Q: The target is the nickel-binding C-terminal domain of the transcription factor NikR, from an unclassified euryarchaeote. The binder is an antibody Fv, numbered sequentially along each chain.
Target sequence: MVVFSISMGSKELKDFDETWKALGYASRSDAIRNAVHKFAAQNKWTKITSESEHFLISIVYESKKKHNVHEVMHDFADVIHSSMHTHFNDTCVEQLVLRGDTGRVQEMLGHLASLKEVRVCNCIV
Starting design, heavy-chain then light-chain: VH: EVQLVESGGGLVQPGRSLKLSCLASGSLLEFPSMKWIRQAPGKGLEWVASIGRNGRTTYYADTVKGRFTISRDNARNTLYLQMTSLRSEDTALYYCAAQPLGPIPGGIKFWGPGTVVTVSS VL: EIVLTQSPTTMAASPGEKVTLNCLASSSIHPITWYQQKSGASPKLWIYGTSNLISGVPNRFSGSGSGTSYSLAISSMEAEDVATYYCLHTSRKGAYTFGAGTKLELK
How does this design sit?

A: The heavy-chain reaches the target's 48–51 loop and the 102–110 stretch. Its R53 side chain hydrogen-bonds to the backbone of target I48, R56 forms a salt bridge with target E51, and P32 rests against target T102. In the third heavy-chain loop, L101 lies on target T46, while the backbones of G102 and G106 hydrogen-bond to target Q106 and E107. The light-chain covers target H111 and S114 with H30 and P31, and its R92 forms a salt bridge with target D75. All of this, structures and outcomes alike, is computed by a structural model: likely, but not verified by measurement.

Q: Trial 1 is heavy-chain R53→H/L101→S. R53 is in the second loop, L101 in the third. Does the variant gain or lose affinity relative to the parent?

A: Neither, by prediction; it ranks about level, and the parent stays as it was. H53 trades the bond to target I48 for hydrogen bonds to target T102 and the backbone of S50, and S101 still touches target T46. Heavy-chain Q99 loses its bond to target E107. Histidine is also polar, so the new contacts may roughly offset the lost ones.

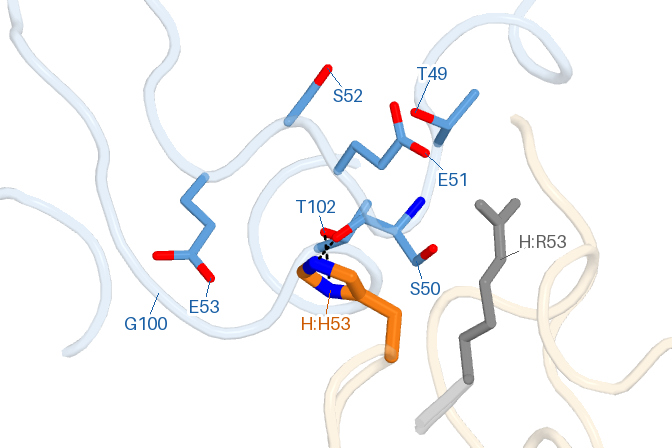
Heavy-chain R53→H near target S50 and T102, with the old side chain gray, the new one orange and the target's residues blue. Each close-up shows one of several predicted models, with close polar atoms joined by dashes; the text counts only contacts that most of the models share.

Q: Trial 2 is heavy-chain P32→S/G52→D/L101→F. P32 lies on target T102, G52 sits close to target D101, and L101 lies on target T46. True or false: this costs the binder some of its binding?

A: True, and the predicted loss is large, so the parent stays. The model settles on no reliable placement for the variant, leaving no new contacts to compare. One possible reason is charge: D52 would put a negative side chain near target D101, also negative. The three changes came together, so the blame can't be assigned.

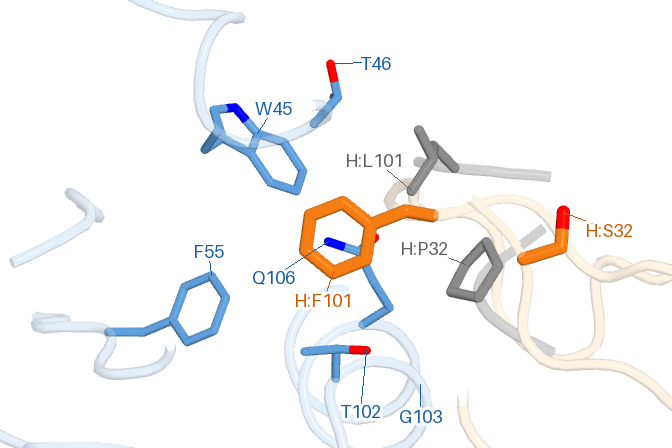
Heavy-chain L101→F and P32→S, with target T46, T102 and Q106 among the residues drawn.

Q: Trial 3 is light-chain S91→A/R92→S. Both are in the third loop, where S91 lies near target R104 and R92 holds the salt bridge to target D75. Is it worth synthesizing if the goal is tighter binding?

A: Likely yes; it is predicted to bind better, and both changes carry forward into a new parent. A91 now packs against target D75, and its backbone hydrogen-bonds to target R104. S92 still touches D75 but gives up the salt bridge, and light-chain T90 loses a bond to target H111. The small, apolar alanine may settle more closely here, though the contacts explain the gain only in part and the two changes aren't separated.

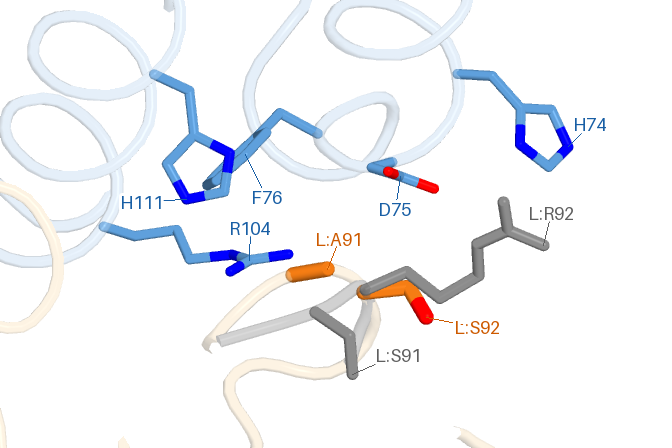
Light-chain S91→A and R92→S beside target D75 and R104.

Q: Trial 4 is heavy-chain R53→W with light-chain G94→N. R53 bonds to the backbone of target I48; G94 sits near target R104. Does the pair make the binder stick better?

A: No, binding is predicted to be much worse, and the parent is kept. Again the model gives no dependable placement, so the new contacts are unknown. Tryptophan is bulky and lacks arginine's charge, which may suit this polar loop poorly; histidine at 53 was tolerated in trial 1. G94→N could equally be at fault.

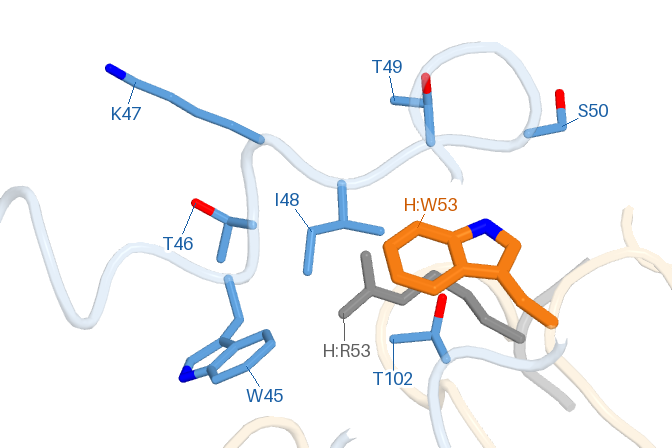
Heavy-chain R53→W near target I48, T49 and S50.

Q: Trial 5 is light-chain K93→H alone, at a residue that only grazes target R104. Does it gain or lose affinity?

A: It is predicted to lose affinity, so K93 stays in the parent. H93 makes only slight contact itself, with target D75 and R104. The differences are around it: A91 no longer packs on D75, the T90 backbone loses its bond to target H111, and heavy-chain L101 leaves target W45. T90 does gain a bond to target E107. The lost neighboring contacts may outweigh that gain.

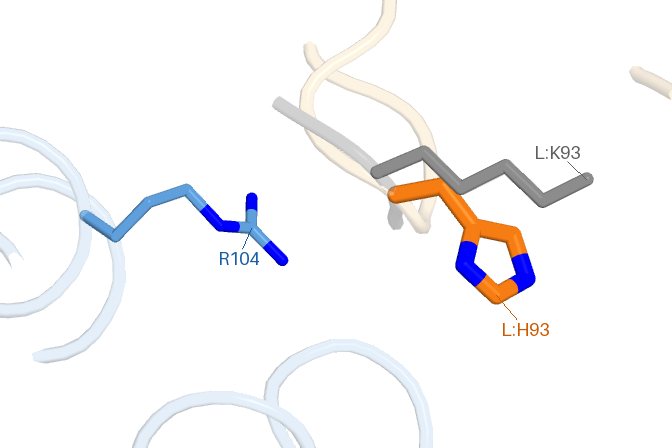
Light-chain K93→H beside target R104.

Q: Trial 6 is heavy-chain L101→M/P105→V with light-chain T90→R. L101 touches target W45 and T46, P105 packs on target G110, and T90 packs on target E107 while its backbone bonds to H111. True or false: this costs binding?

A: True; a large loss is predicted, and the parent is unchanged. No trustworthy placement emerges to show what replaces those contacts. Arginine's positive charge might seem to suit target E107, but it is far larger than threonine and may not fit. That remains a guess, since three changes were made at once.

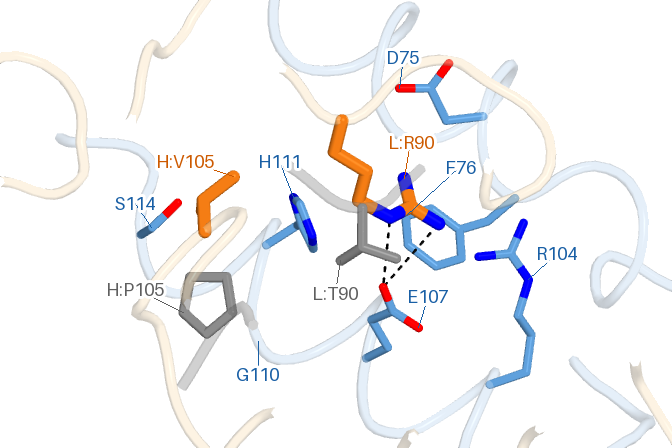
Light-chain T90→R and heavy-chain P105→V, with target E107, G110 and H111 among the residues drawn.

Q: Trial 7 is light-chain H30→F/P31→N, in the first loop. The H30 side chain bonds to the backbone of target S114 and packs on S114 and L115; P31 packs on target H111 and S114. Is it worth synthesizing for tighter binding?

A: No, it probably binds far worse, and the parent stands. The model can't place this variant with confidence either. Phenylalanine can't make the side-chain hydrogen bond that histidine makes to S114, which may matter, but this pair alone doesn't separate H30→F from P31→N.

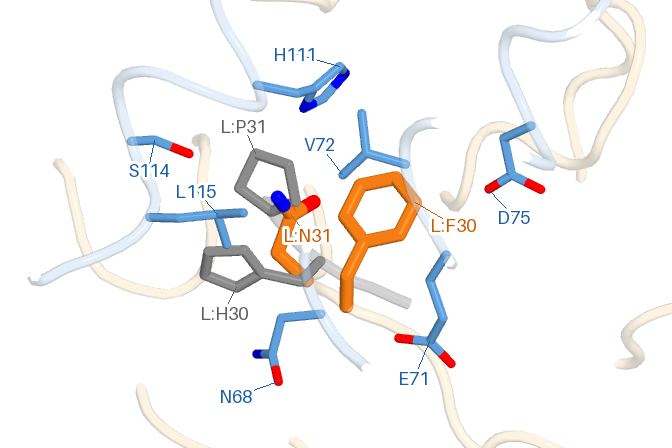
Light-chain H30→F and P31→N near target H111, S114 and L115.

Q: Trial 8 is light-chain S92→K, at the position that touches target D75. Does it make the binder stick better?

A: Yes, binding is predicted to improve, and K92 joins the parent. The listed contact is the same as before: residue 92 packs on D75. Lysine's positive charge near the negative aspartate may help, but no salt bridge is reported, and trial 3 gained while giving one up. Charge is therefore at best part of the answer.

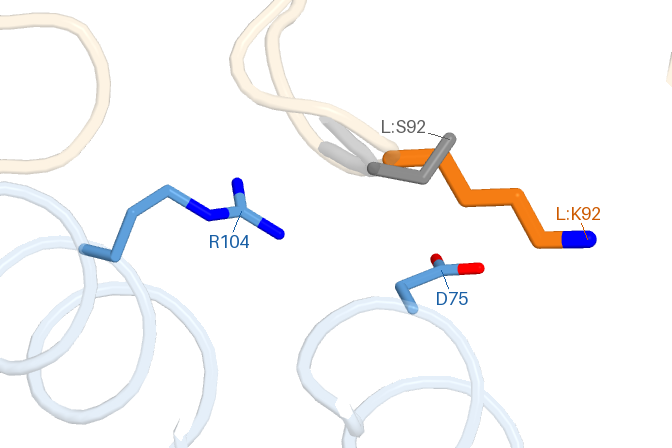
Light-chain S92→K beside target D75 and R104.

Q: Trial 9 is light-chain G94→Y, where glycine just grazes target R104. Gain or loss of affinity?

A: A loss, by prediction, so G94 remains. This happens even though Y94 packs on R104, T90 gains hydrogen bonds to target E107 and H111, and K92 forms a salt bridge with D75. The one listed cost is that heavy-chain Y59 no longer packs on R104. The large tyrosine may crowd that spot, but the contacts don't really account for the result.

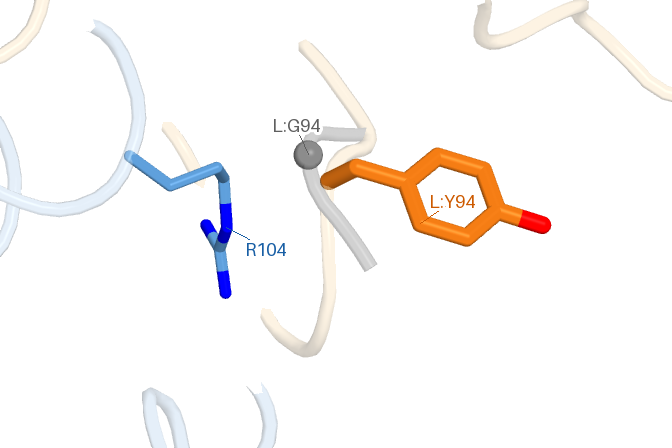
Light-chain G94→Y against target R104.

Q: Trial 10 is heavy-chain L101→I/K109→A with light-chain I32→V. L101 packs on target T46; the other two have no steady contact with the target. True or false: this costs binding?

A: False; it is predicted to gain binding, and all three changes enter the parent. I101 still packs on T46, as expected of a side chain equally apolar and similar in size. Nearby, heavy-chain P32 now also packs on target Q106, and Q99 switches from target E107 to G103, packing there and bonding to its backbone. The P100 backbone bond to Q106 and the P103 contact with W45 disappear. Which change brings the gain is unresolved.

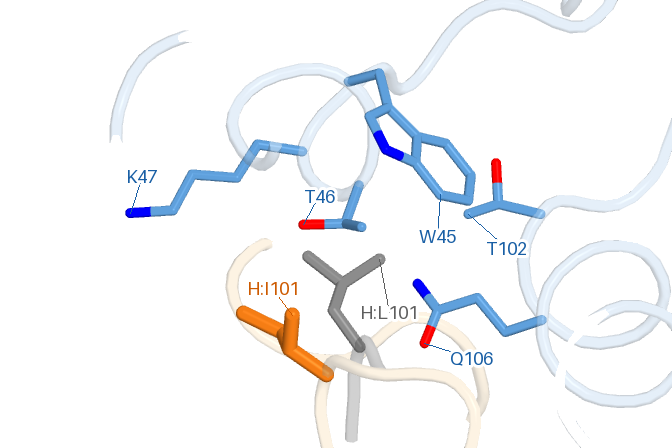
Heavy-chain L101→I near target T46.

Q: Trial 11 is light-chain H30→F by itself. In the parent, the H30 side chain bonds to the backbone of target S114, and its own backbone bonds to H111. Is it worth synthesizing?

A: No, it probably binds far worse, and H30 is kept. F30 packs on target S114 and L115, but both hydrogen bonds are gone. Elsewhere, the heavy-chain G106 backbone loses its bond to target E107, while light-chain S28 and T90 gain bonds to target E71 and E107. Losing a polar side chain probably matters here. This isolates H30→F as harmful in the model, so it may well have contributed to the loss in trial 7.

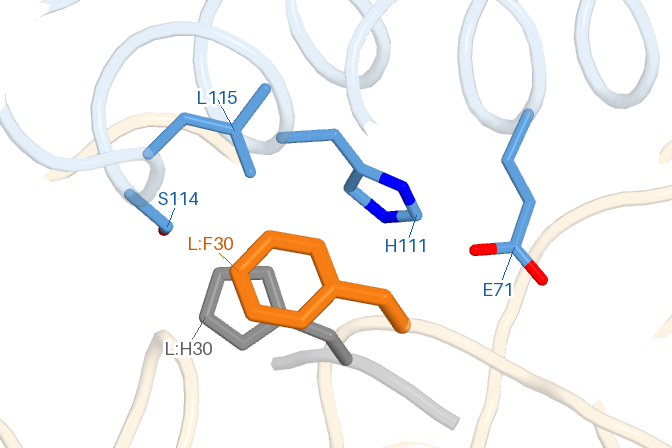
Light-chain H30→F near target H111, S114 and L115.

Q: Trial 12 is heavy-chain I104→P with light-chain G49→D. I104 skims target Q106, E107 and G110; G49 lies close to target S114. Does this improve binding?

A: No, it is predicted to make binding much worse, and the parent holds. The model finds no placement it can stand behind. Aspartate adds bulk and negative charge where glycine has no side chain, which may be hard to accommodate, but I104→P could be responsible instead.

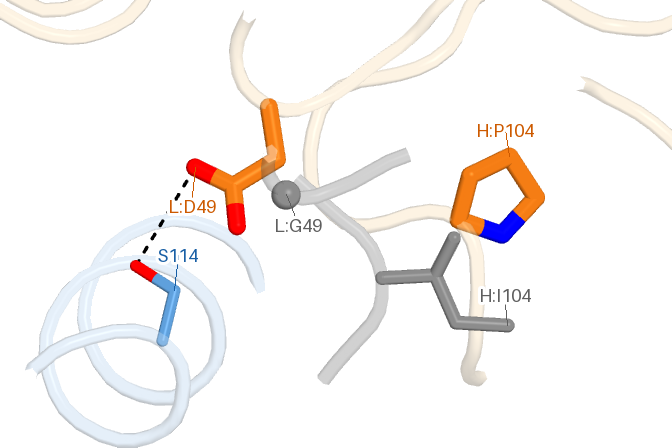
Light-chain G49→D and heavy-chain I104→P, with target S114 drawn.

Q: Trial 13 is heavy-chain P32→Y/T57→S. P32 packs on target T102 and Q106; T57 bonds to target E51 and packs on D101. Gain or loss?

A: A large loss of affinity is predicted, so neither change is kept. Y32 has no lasting contact with the target, and S57 keeps D101 but loses the bond to E51. Q99 leaves G103, and the G102 backbone loses its bond to Q106. New contacts with target T49, D101 and E107 don't compensate. Tyrosine may simply be too large where proline fits, though the two changes aren't separated.

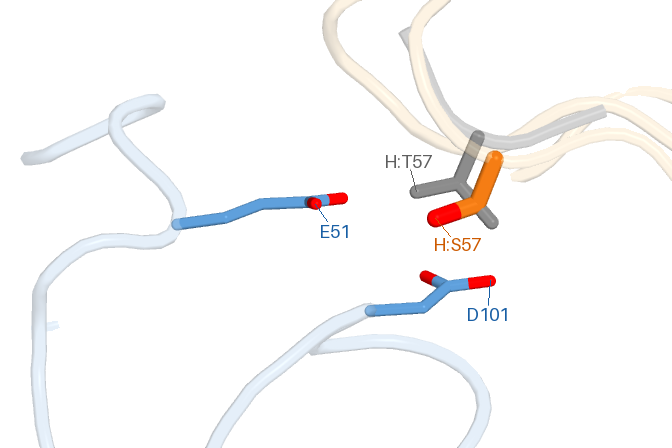
Heavy-chain T57→S beside target E51 and D101.

Q: Trial 14 is light-chain A91→I, where alanine packs on target D75 and its backbone bonds to R104. True or false: this costs binding?

A: True; binding is predicted to be worse, and A91 stays. I91 keeps the backbone bond to R104 but no longer packs on D75. The bulkier side chain probably fits less well.

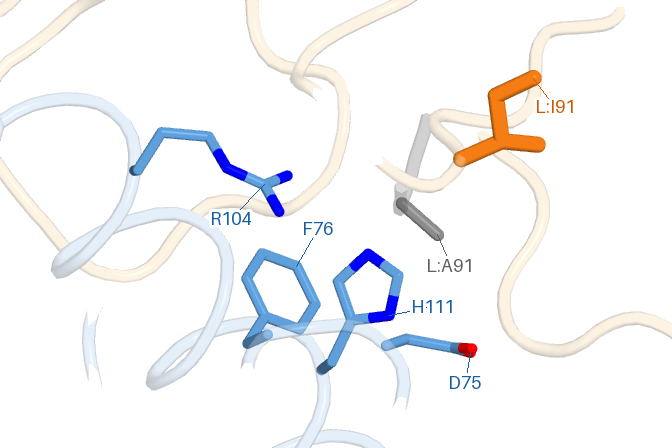
Light-chain A91→I near target D75 and R104.

Q: Which design is best overall, and how does it differ from the start?

A: The parent from trial 10, predicted to bind far better than the start. It carries heavy-chain L101→I/K109→A and light-chain I32→V/S91→A/R92→K. Its modelled interface is only moderately confident.
Final design, heavy-chain then light-chain: VH: EVQLVESGGGLVQPGRSLKLSCLASGSLLEFPSMKWIRQAPGKGLEWVASIGRNGRTTYYADTVKGRFTISRDNARNTLYLQMTSLRSEDTALYYCAAQPIGPIPGGIAFWGPGTVVTVSS VL: EIVLTQSPTTMAASPGEKVTLNCLASSSIHPVTWYQQKSGASPKLWIYGTSNLISGVPNRFSGSGSGTSYSLAISSMEAEDVATYYCLHTAKKGAYTFGAGTKLELK

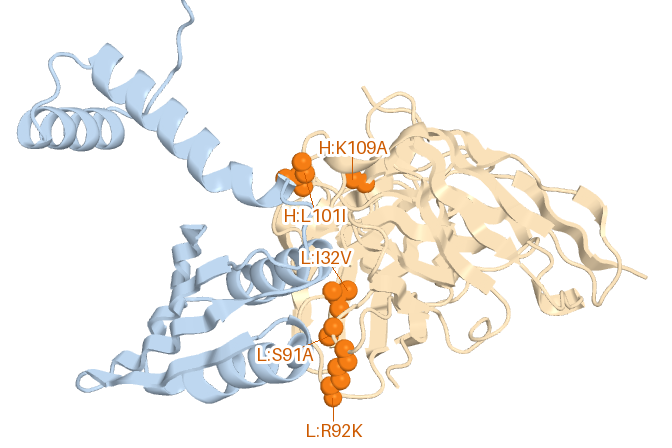
The whole final complex, with the target pale blue, the binder pale orange and the side chains that differ from the start as orange spheres.

Q: What does this target want from a binder?

A: The predictions favor a polar, hydrogen-bonding side chain at light-chain 30, facing target H111 and S114; histidine serves, and phenylalanine is the clearest thing to avoid. At light-chain 91 they favor small alanine over bulky isoleucine, beside target D75 and R104. Lysine beats serine at 92, next to D75. Lysine at 93 and glycine at 94 are best left alone, since histidine and tyrosine there each lower predicted binding.

On the heavy-chain, a compact apolar residue at 101 suits target T46: isoleucine is in the best design, though its own share of the gain is unknown. Proline at 32, against T102 and Q106, looks worth keeping, as does threonine at 57 by E51 and D101, but their replacements were only tested in combinations. Position 53 accepts arginine, and apparently histidine, facing the 48–50 loop; tryptophan is doubtful. Added bulk or negative charge at heavy-chain 52 or light-chain 49 is a risk rather than a proven fault. The backbone bonds from heavy-chain G102 and G106 to target Q106 and E107 also appear worth preserving.